An arginine stands on one strand of this binding site, a long, positively charged side chain among hydrophobic and acidic neighbours. It belongs to the target, the UPF0179 protein DRJ33_06715 from a Candidatus Verstraetearchaeota archaeon. The binder is a 124-residue nanobody, numbered sequentially rather than by an antibody scheme. All structures and binding outcomes here are computed, and would need experiments to confirm them.

Target sequence: MTPMAKKVLTLIGVRQARVGYKFVFERLLPECKLCDLYQVCMESLEPGRVYVVIGVRDIFHSCPIHEKGVRVVEVQEAEVEATVKPQFAVEGGIITFNPIKCENANCPYASLCMPIGLRPGDKCKIVKVGERIKGSPCGLSLVRVLLQKV

Starting nanobody: QVQLQESGGGLEQAGDSLRLSCAASGLTLSRATVGWFRQAPGKEREFVAYIVVRVGLTYYTNSVKGRFTISRDNAKNTVYLQMNSLKPEDTAVYYCARTRGSGLISREEDAAYWGQGTQVTVSS

The two are predicted to dock like this:
């Protein structure tokens, strides 16, 4: 049985409440701690993770931050594009994520080697194996993959 | 270990009022969202309303808005559904349900715990 990403109900701005919308969850401003919606907005998601809207409910609430209000959505952690060494690049495989530290701050692949939304030790399924990265400044042989945290 | 028990159902006439209770044991309701659902004969169970218990935030479907009110009594670990201006179409078995932790509930799949149900019958 393949592990599945956890579905969570939360609230996001009405304009962003569409299937496929992705966002990085950050803790909201201190004003939100006094909001009736704090429990749903702040405590249901893990800061620093990337989420994708997979469903939209027809339930709306007022929000002190979103002037047009918020809407109930179903989200899960999004698939994250990353690099792995070729020996791990097997579609359907489960890996332990280990970011590839890039010594060159201007590396064009830095966002794939240290992607937003994953942490060292995360268990991830390789959903898709993409192209080999040729000519990386670090000299490593790397493969572009799509990871789903499990 | 966690148990929800609805009570207060019965036979009423159209226009009357009825209050249902959802009492919980094994886990406090104060950190959860409680939802009311109902199932009319021959129909699927449908969402009616919810309350985010800690803060009292409520939501009601259009068919009951203005007629039904959810309230809570933290000392009794109980949520209530006050049903006013009852209509024959309110006839159903009413269920309370709650989330496991923080979150919302508007479909059956959102519930972690369910009560047994209580019958409400409204005659014309």
């Amino acid at each position: 049985m393949t592990p599945m990403a956890k579905k969570v109900l939360t609230l996001i701005g009405v304009r962003q409440a569409r299937v496929g919308y992705k966002f990085v969850f950050e803790r909201l401003l201190p004003e939100c701690k006094l909001c009736d919606l704090y429990q749903v907005c702040m405590e249901s998601l893990e800061p620093g993770r990337v989420y994708v809207v997979i469903g939209v409910r027809d339930i709306f609430h007022s929000c002190p931050i979103h002037e047009k209000g918020v809407r109930v959505v179903e989200v899960q952690e999004a698939e994250v594009e990353a690099t792995v060494k070729p020996q791990f690049a097997v579609e359907g495989g489960i890996i332990t994520f280990n970011p590839i530290k890039c010594e060159n701050a201007n590396c064009p692949y830095a966002s794939l080697c240290m992607p937003i939304g994953l942490r060292p030790g995360d268990k991830c399924k390789i959903v898709k194996v993409g192209e080999r990265i040729k000519g990386s400044p670090c000299g490593l042989s790397l493969v572009r993959v799509l990871l789903q945290k499990v | 270990q966690v148990q929800l028990q609805e009570s207060g159902g019965g036979l009423e006439q159209a226009g009357d009022s009825l209050r249902l209770s959802c009492a919980a044991s094994g886990l406090t309701l104060s950190r959860a969202t409680v939802g009311w659902f109902r199932q009319a004969p021959g129909k699927e169970r449908e969402f009616v309303a919810y309350i985010v218990v800690r803060v009292g935030l409520t939501y009601y479907t259009n068919s009951v808005k203005g007629r039904f009110t959810i309230s809570r009594d933290n000392a009794k670990n109980t949520v209530y559904l006050q049903m006013n201006s009852l209509k024959p179409e309110d006839t159903a078995v009413y269920y309370c349900a709650r989330t496991r932790g923080s979150g919302l509930i508007s479909r059956e799949e959102d519930a972690a715990y369910w009560g047994q149900g209580t019958q409400v019958t409204v005659s014309s």

That arginine is target Arg57, which the nanobody approaches with its CDR3 loop. CDR2 reaches target His61 and the stretch from Asp36 to Glu43. Every swap is in the nanobody, and each variant is built on and compared with the baseline, the best design so far.

## Variant 1: positions 59 and 106

Upon Tyr59→Met + Ser106→Asp, the complex is predicted to form less readily. In the baseline, Tyr59 in CDR2 rests against target Ile59, and Ser106 in CDR3 hydrogen-bonds to target Arg57. The variant has no reliable placement on the target. Aspartate looks like a natural partner for arginine, so losing the aromatic ring may be the cost, but the swaps cannot be separated.

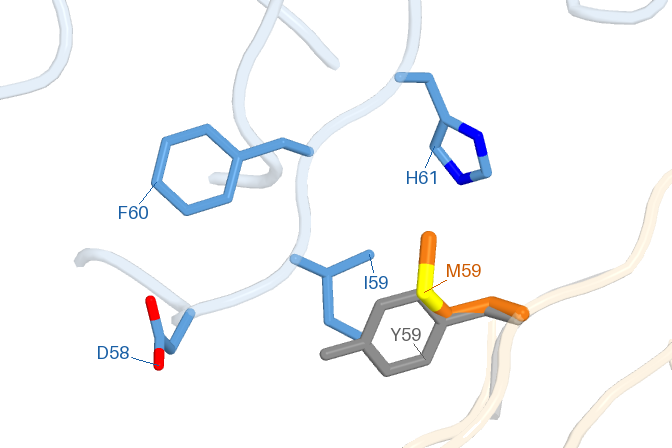
Tyr59→Met near target Ile59 and His61, with the old side chain gray, the new one orange and target residues blue. In every panel, a dashed line is a polar contact in that particular model; a bond that most other predictions lack is treated as absent in the text.

## Variant 2: positions 33 and 107

Thr33→Leu + Arg107→Trp has far lower predicted affinity than the baseline. Thr33 in CDR1 has no lasting target contact. Arg107 in CDR3 forms a salt bridge with target Glu74 while lying against the like-charged target Arg57. Tryptophan removes the repulsion but cannot form a salt bridge, and leucine might disturb the nanobody's own loops. The binding mode becomes uncertain.

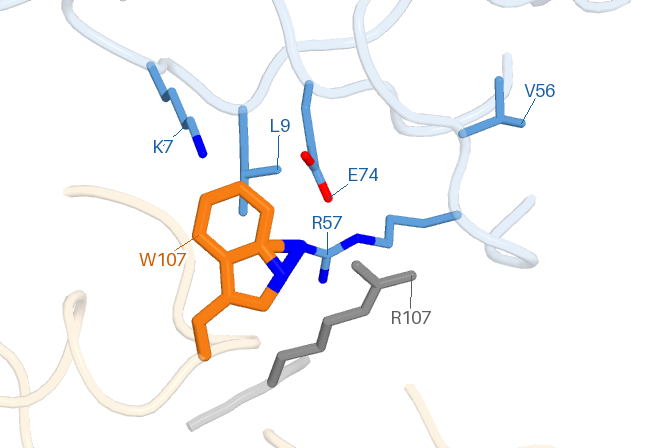
Arg107→Trp beside target Arg57 and Glu74.

## Variant 3: positions 104 and 109

My guess from the modelling is that Leu104→Lys + Glu109→Ile greatly weakens binding. In CDR3, Leu104 nestles among target Leu9, Val40 and Val72, while Glu109 pairs with target Lys7 and Arg57. No dependable pose emerges. Burying a charge in that hydrophobic patch is probably costly, and isoleucine also gives up the salt bridges.

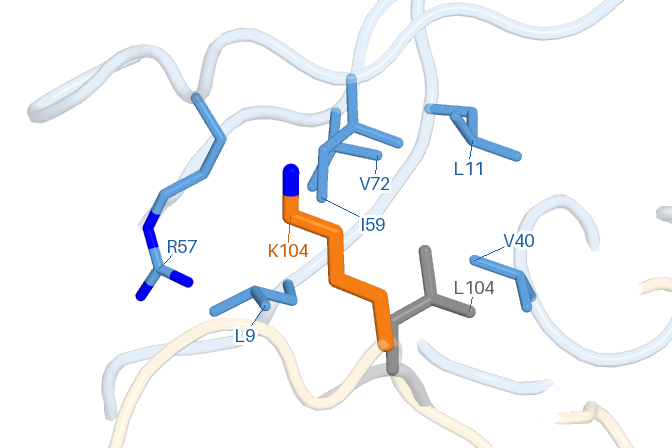
Leu104→Lys, laid onto the baseline pose, among target Leu9, Leu11, Val40 and Val72.

## Variant 4: positions 50 and 57

According to the structural model, Tyr50→Phe + Leu57→Tyr sharply decreases binding. Both sit in CDR2, where Tyr50 hydrogen-bonds to target His61 and Leu57 touches target Leu37 and His61. Phenylalanine lacks the hydroxyl for that bond, and a ring at 57 may crowd its neighbours. The model cannot place this variant with confidence.

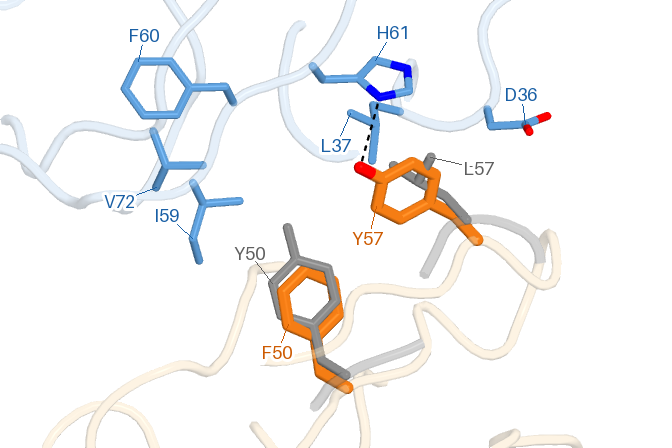
Tyr50→Phe + Leu57→Tyr around target Leu37 and His61.

## Variant 5: positions 102 and 110

Upon Ser102→Asp + Asp110→Glu, the complex is expected to form about as readily as before. In CDR3, Asp102 keeps the serine's contact with target Gln39, though it brings a negative charge near target Glu43. Glu110, like the aspartate, touches target Leu9 and forms a salt bridge with Arg57. The preserved contacts fit the even result, and the baseline stays.

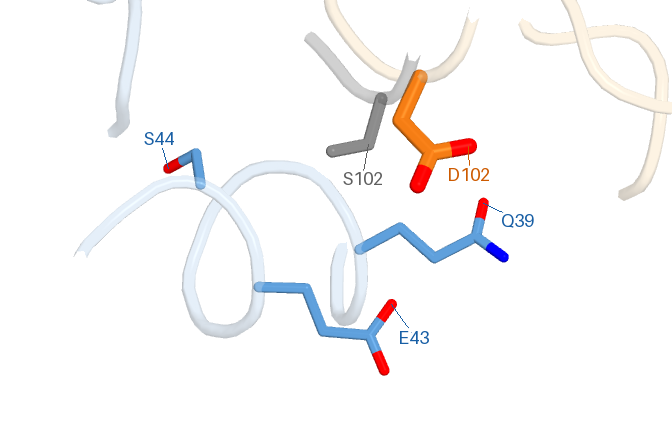
Ser102→Asp near target Gln39, Glu43 and Ser44.

## Variant 6: positions 50 and 55

For Tyr50→Phe + Val55→Ile, computed affinity is much lower than the baseline's. The hydroxyl that bonds to target His61 is again removed. Val55 in CDR2 leans on target Asp36, and isoleucine adds a carbon without offering this polar spot a hydrogen bond. The pose is unresolved, and either swap could contribute.

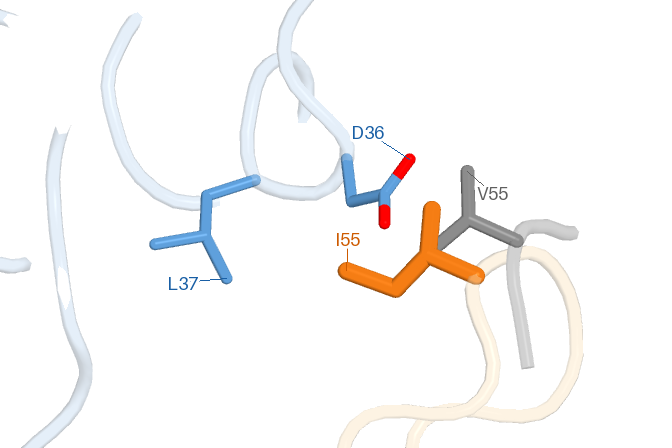
Val55→Ile next to target Asp36 and Leu37.

## Variant 7: positions 50 and 106

I expect from the calculation that Tyr50→Phe + Ser106→Ala weakens binding severely. Each swap deletes a hydroxyl, one bonded to target His61 and the other to target Arg57. Nothing is added that could compensate, which may be why the nanobody finds no settled position.

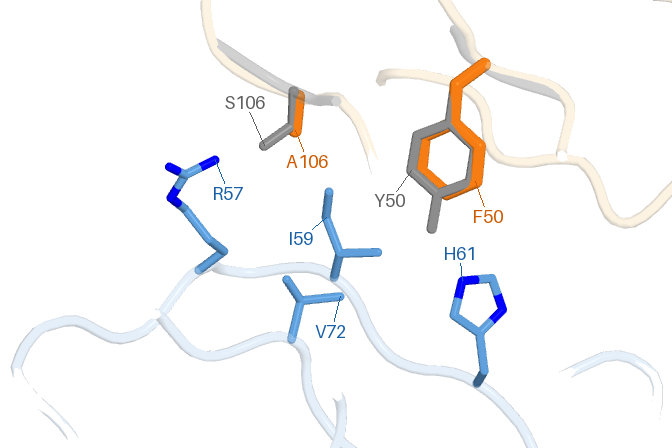
Tyr50→Phe + Ser106→Ala, laid onto the baseline pose, near target His61 and Arg57.

## Variant 8: positions 50 and 110

In the structural model, Tyr50→Phe + Asp110→Glu greatly decreases binding, leaving no trustworthy pose. Glu110 is tolerated in variant 5, where it keeps the contacts with target Leu9 and Arg57. Suspicion therefore falls on Phe50, present in several steep declines, and on the missing hydrogen bond to target His61.

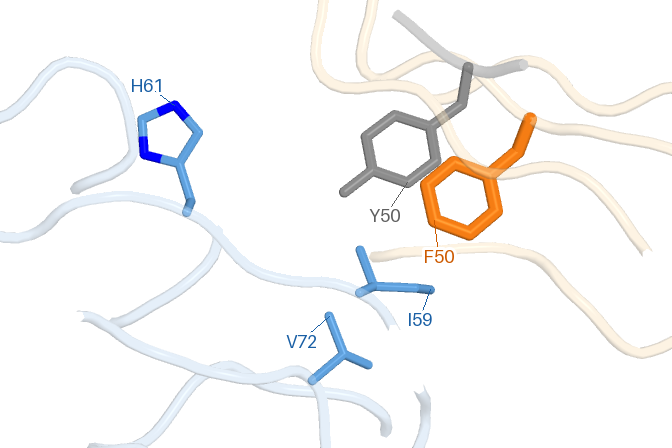
Tyr50→Phe beside target Ile59, His61 and Val72.

## Variant 9: positions 50 and 107

Upon Tyr50→Lys + Arg107→Val, the complex is predicted to form far less readily. Lysine can donate hydrogen bonds, but its flexible, charged chain is probably a poor stand-in for tyrosine at target His61. Valine ends the repulsion with target Arg57, yet loses the salt bridge to Glu74 and makes no other possible. The variant's placement is unclear.

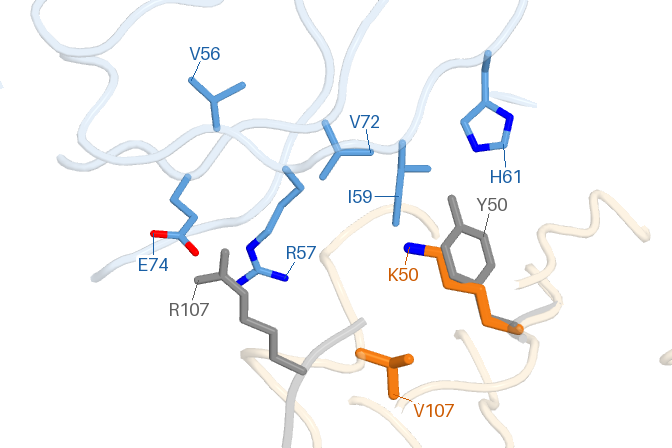
Tyr50→Lys + Arg107→Val, laid onto the baseline pose, near target His61, Arg57 and Glu74.

## Variant 10: positions 57 and 102

Leu57→Ala + Ser102→Ala has higher predicted affinity than the baseline. Ala57 leaves target His61, keeps Leu37 and picks up Asp36. Ala102 extends the serine's contact with target Gln39 to Glu43 and Ser44.

Elsewhere, nanobody Val52 now meets target Gln39 and Val40, and the backbone of nanobody Ser30 hydrogen-bonds to Gln39, while nanobody Arg54 loses its bond to that residue. Smaller side chains seem to let the loops settle closer to the target's helical stretch. Both alanines enter the baseline, with the credit undivided.

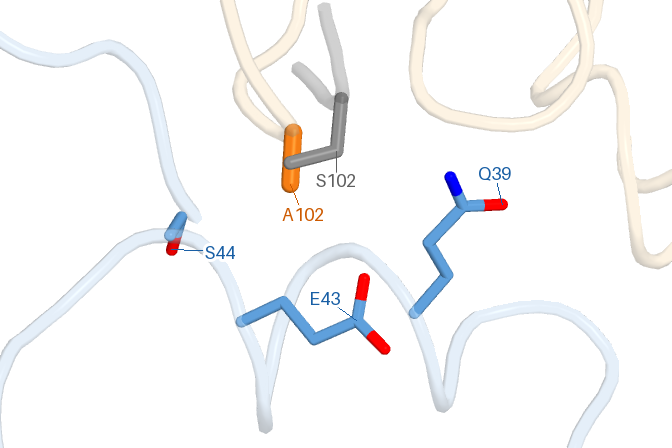
Ser102→Ala against target Gln39, Glu43 and Ser44.

## Variant 11: positions 55 and 107

My reading of the prediction is that Val55→Glu + Arg107→Glu strengthens binding. Val55 touches only target Asp36, whereas Glu55 also reaches Tyr38 and Gln39 and hydrogen-bonds to the Gln39 backbone. At 107, the charge reversal gives up the salt bridge to target Glu74 but turns repulsion with Arg57 into a salt bridge. Either could drive the gain, and both are carried forward.

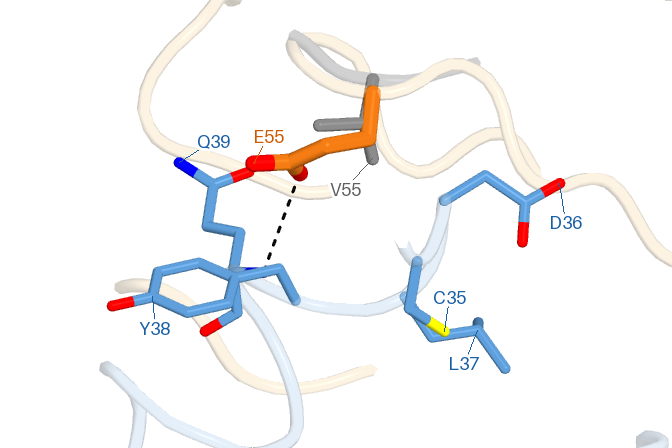
Val55→Glu along target Asp36, Tyr38 and Gln39.

## Variant 12: positions 106 and 110

According to the structural model, Ser106→Val + Asp110→Tyr increases binding. Val106 trades the hydrogen bond to target Arg57 for hydrophobic contact with target Ile59. Tyr110 drops the aspartate's salt bridge to Arg57, spreads across target Lys7, Val8, Leu9 and Glu74, and hydrogen-bonds to Glu74.

Nanobody Glu109 also loses its bridge to Arg57, and target Gln39 loses a bond to the nanobody's Arg31 backbone and a contact with its Arg54. Broader packing apparently outweighs these losses, perhaps because Glu107 still pairs with Arg57. This variant becomes the baseline.

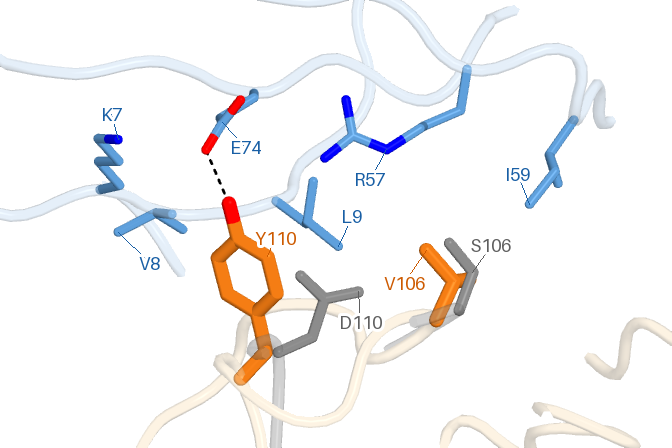
Ser106→Val + Asp110→Tyr near target Ile59, Lys7, Val8, Leu9 and Glu74.

## Variant 13: positions 54 and 57

Upon Arg54→Thr + Ala57→Gln, the modelled complex forms much less readily. Arg54 in CDR2 holds a salt bridge with target Glu43, which threonine cannot make. Ala57 sits against target Asp36 and Leu37, close enough for a backbone-to-backbone hydrogen bond with Asp36, and glutamine may push the backbones apart. No convincing pose remains.

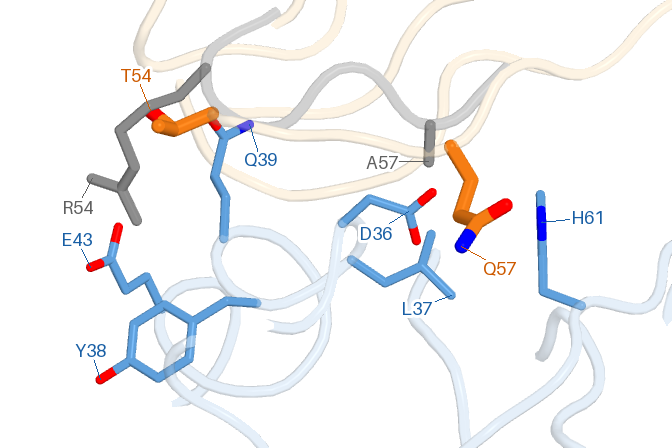
Arg54→Thr + Ala57→Gln, laid onto the baseline pose, near target Glu43, Asp36 and Leu37.

## Variant 14: positions 54 and 59

Predicted affinity for Arg54→Ile + Tyr59→Glu is far below the baseline's. Isoleucine removes the positive partner of target Glu43, and glutamate puts a charge where a ring covers target Ile59. Both look chemically mismatched, but with the pose in doubt their shares of the loss are unknown.

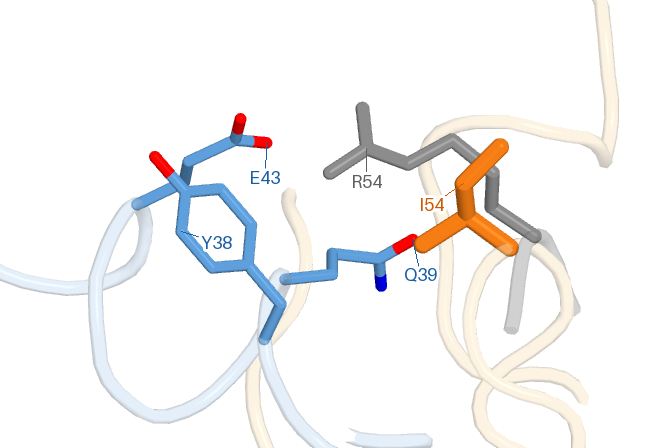
Arg54→Ile, laid onto the baseline pose, near target Gln39 and Glu43.

## Variant 15: positions 55 and 102

My guess, on the computed result, is that Glu55→Asp + Ala102→Leu weakens binding greatly. Aspartate keeps the charge but may be too short to reach the backbone of target Gln39. Leucine may overfill the space that Ala102 occupies against target Gln39, Glu43 and Ser44. The variant cannot be placed reliably, so both explanations are tentative.

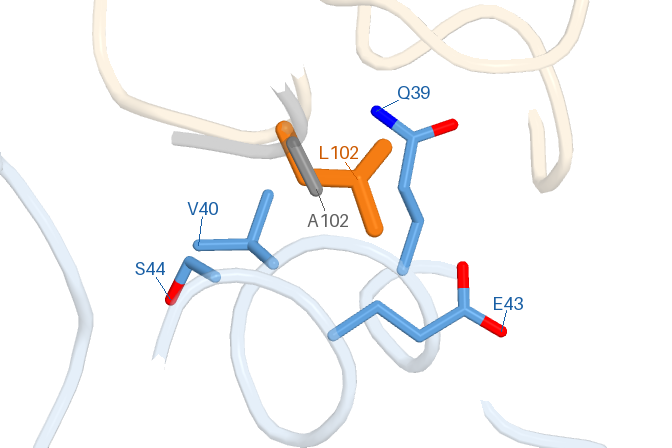
Ala102→Leu, laid onto the baseline pose, beside target Gln39, Glu43 and Ser44.

## Variant 16: positions 59 and 107

By the structural model, Tyr59→Trp + Glu107→Gln decreases binding by a wide margin. Tryptophan stays aromatic but presents a larger shape to target Ile59. Glutamine matches glutamate in size but lacks the charge for the salt bridge with target Arg57. The binding mode is again undefined, and the baseline is kept.

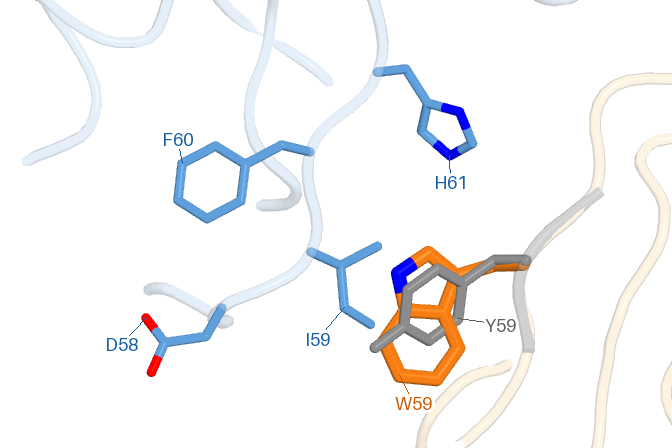
Tyr59→Trp, laid onto the baseline pose, near target Ile59 and His61.

## The resulting design

The best design is variant 12, which carries Val55→Glu + Leu57→Ala + Ser102→Ala + Ser106→Val + Arg107→Glu + Asp110→Tyr. It is predicted to bind far better than the starting nanobody, with a confidently modelled interface.

Final nanobody: QVQLQESGGGLEQAGDSLRLSCAASGLTLSRATVGWFRQAPGKEREFVAYIVVREGATYYTNSVKGRFTISRDNAKNTVYLQMNSLKPEDTAVYYCARTRGAGLIVEEEYAAYWGQGTQVTVSS

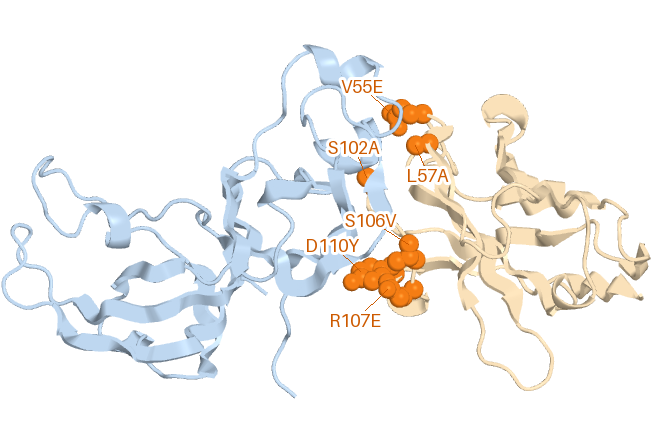
The whole final complex, with the target pale blue, the nanobody pale orange and side chains that differ from the start as orange spheres.

## What this target wants

Swaps always come in pairs, so each preference is an inference. In CDR2, the predictions favor Tyr50 with its hydroxyl on target His61, Arg54 opposite target Glu43, and Tyr59 over target Ile59. They also favor a glutamate at 55, long enough to reach the target's Gln39 backbone, and a small residue at 57 beside target Asp36 and Leu37.

In CDR3, they favor a compact residue at 102 and a hydrophobic anchor at 104, where leucine meets target Leu9, Leu11, Val40 and Val72 and bonds backbone to backbone with Leu9. Valine at 106 suits target Ile59, a negative charge at 107 suits Arg57, and tyrosine at 110 covers Lys7 to Leu9 while bonding to Glu74.

The predictions argue against removing the hydroxyl at 50, adding bulk at 57 or 102, charging 104, leaving 54 or 107 neutral, and replacing Tyr59. Around target Arg57, they favor a well-placed acidic partner flanked by hydrophobic and aromatic packing.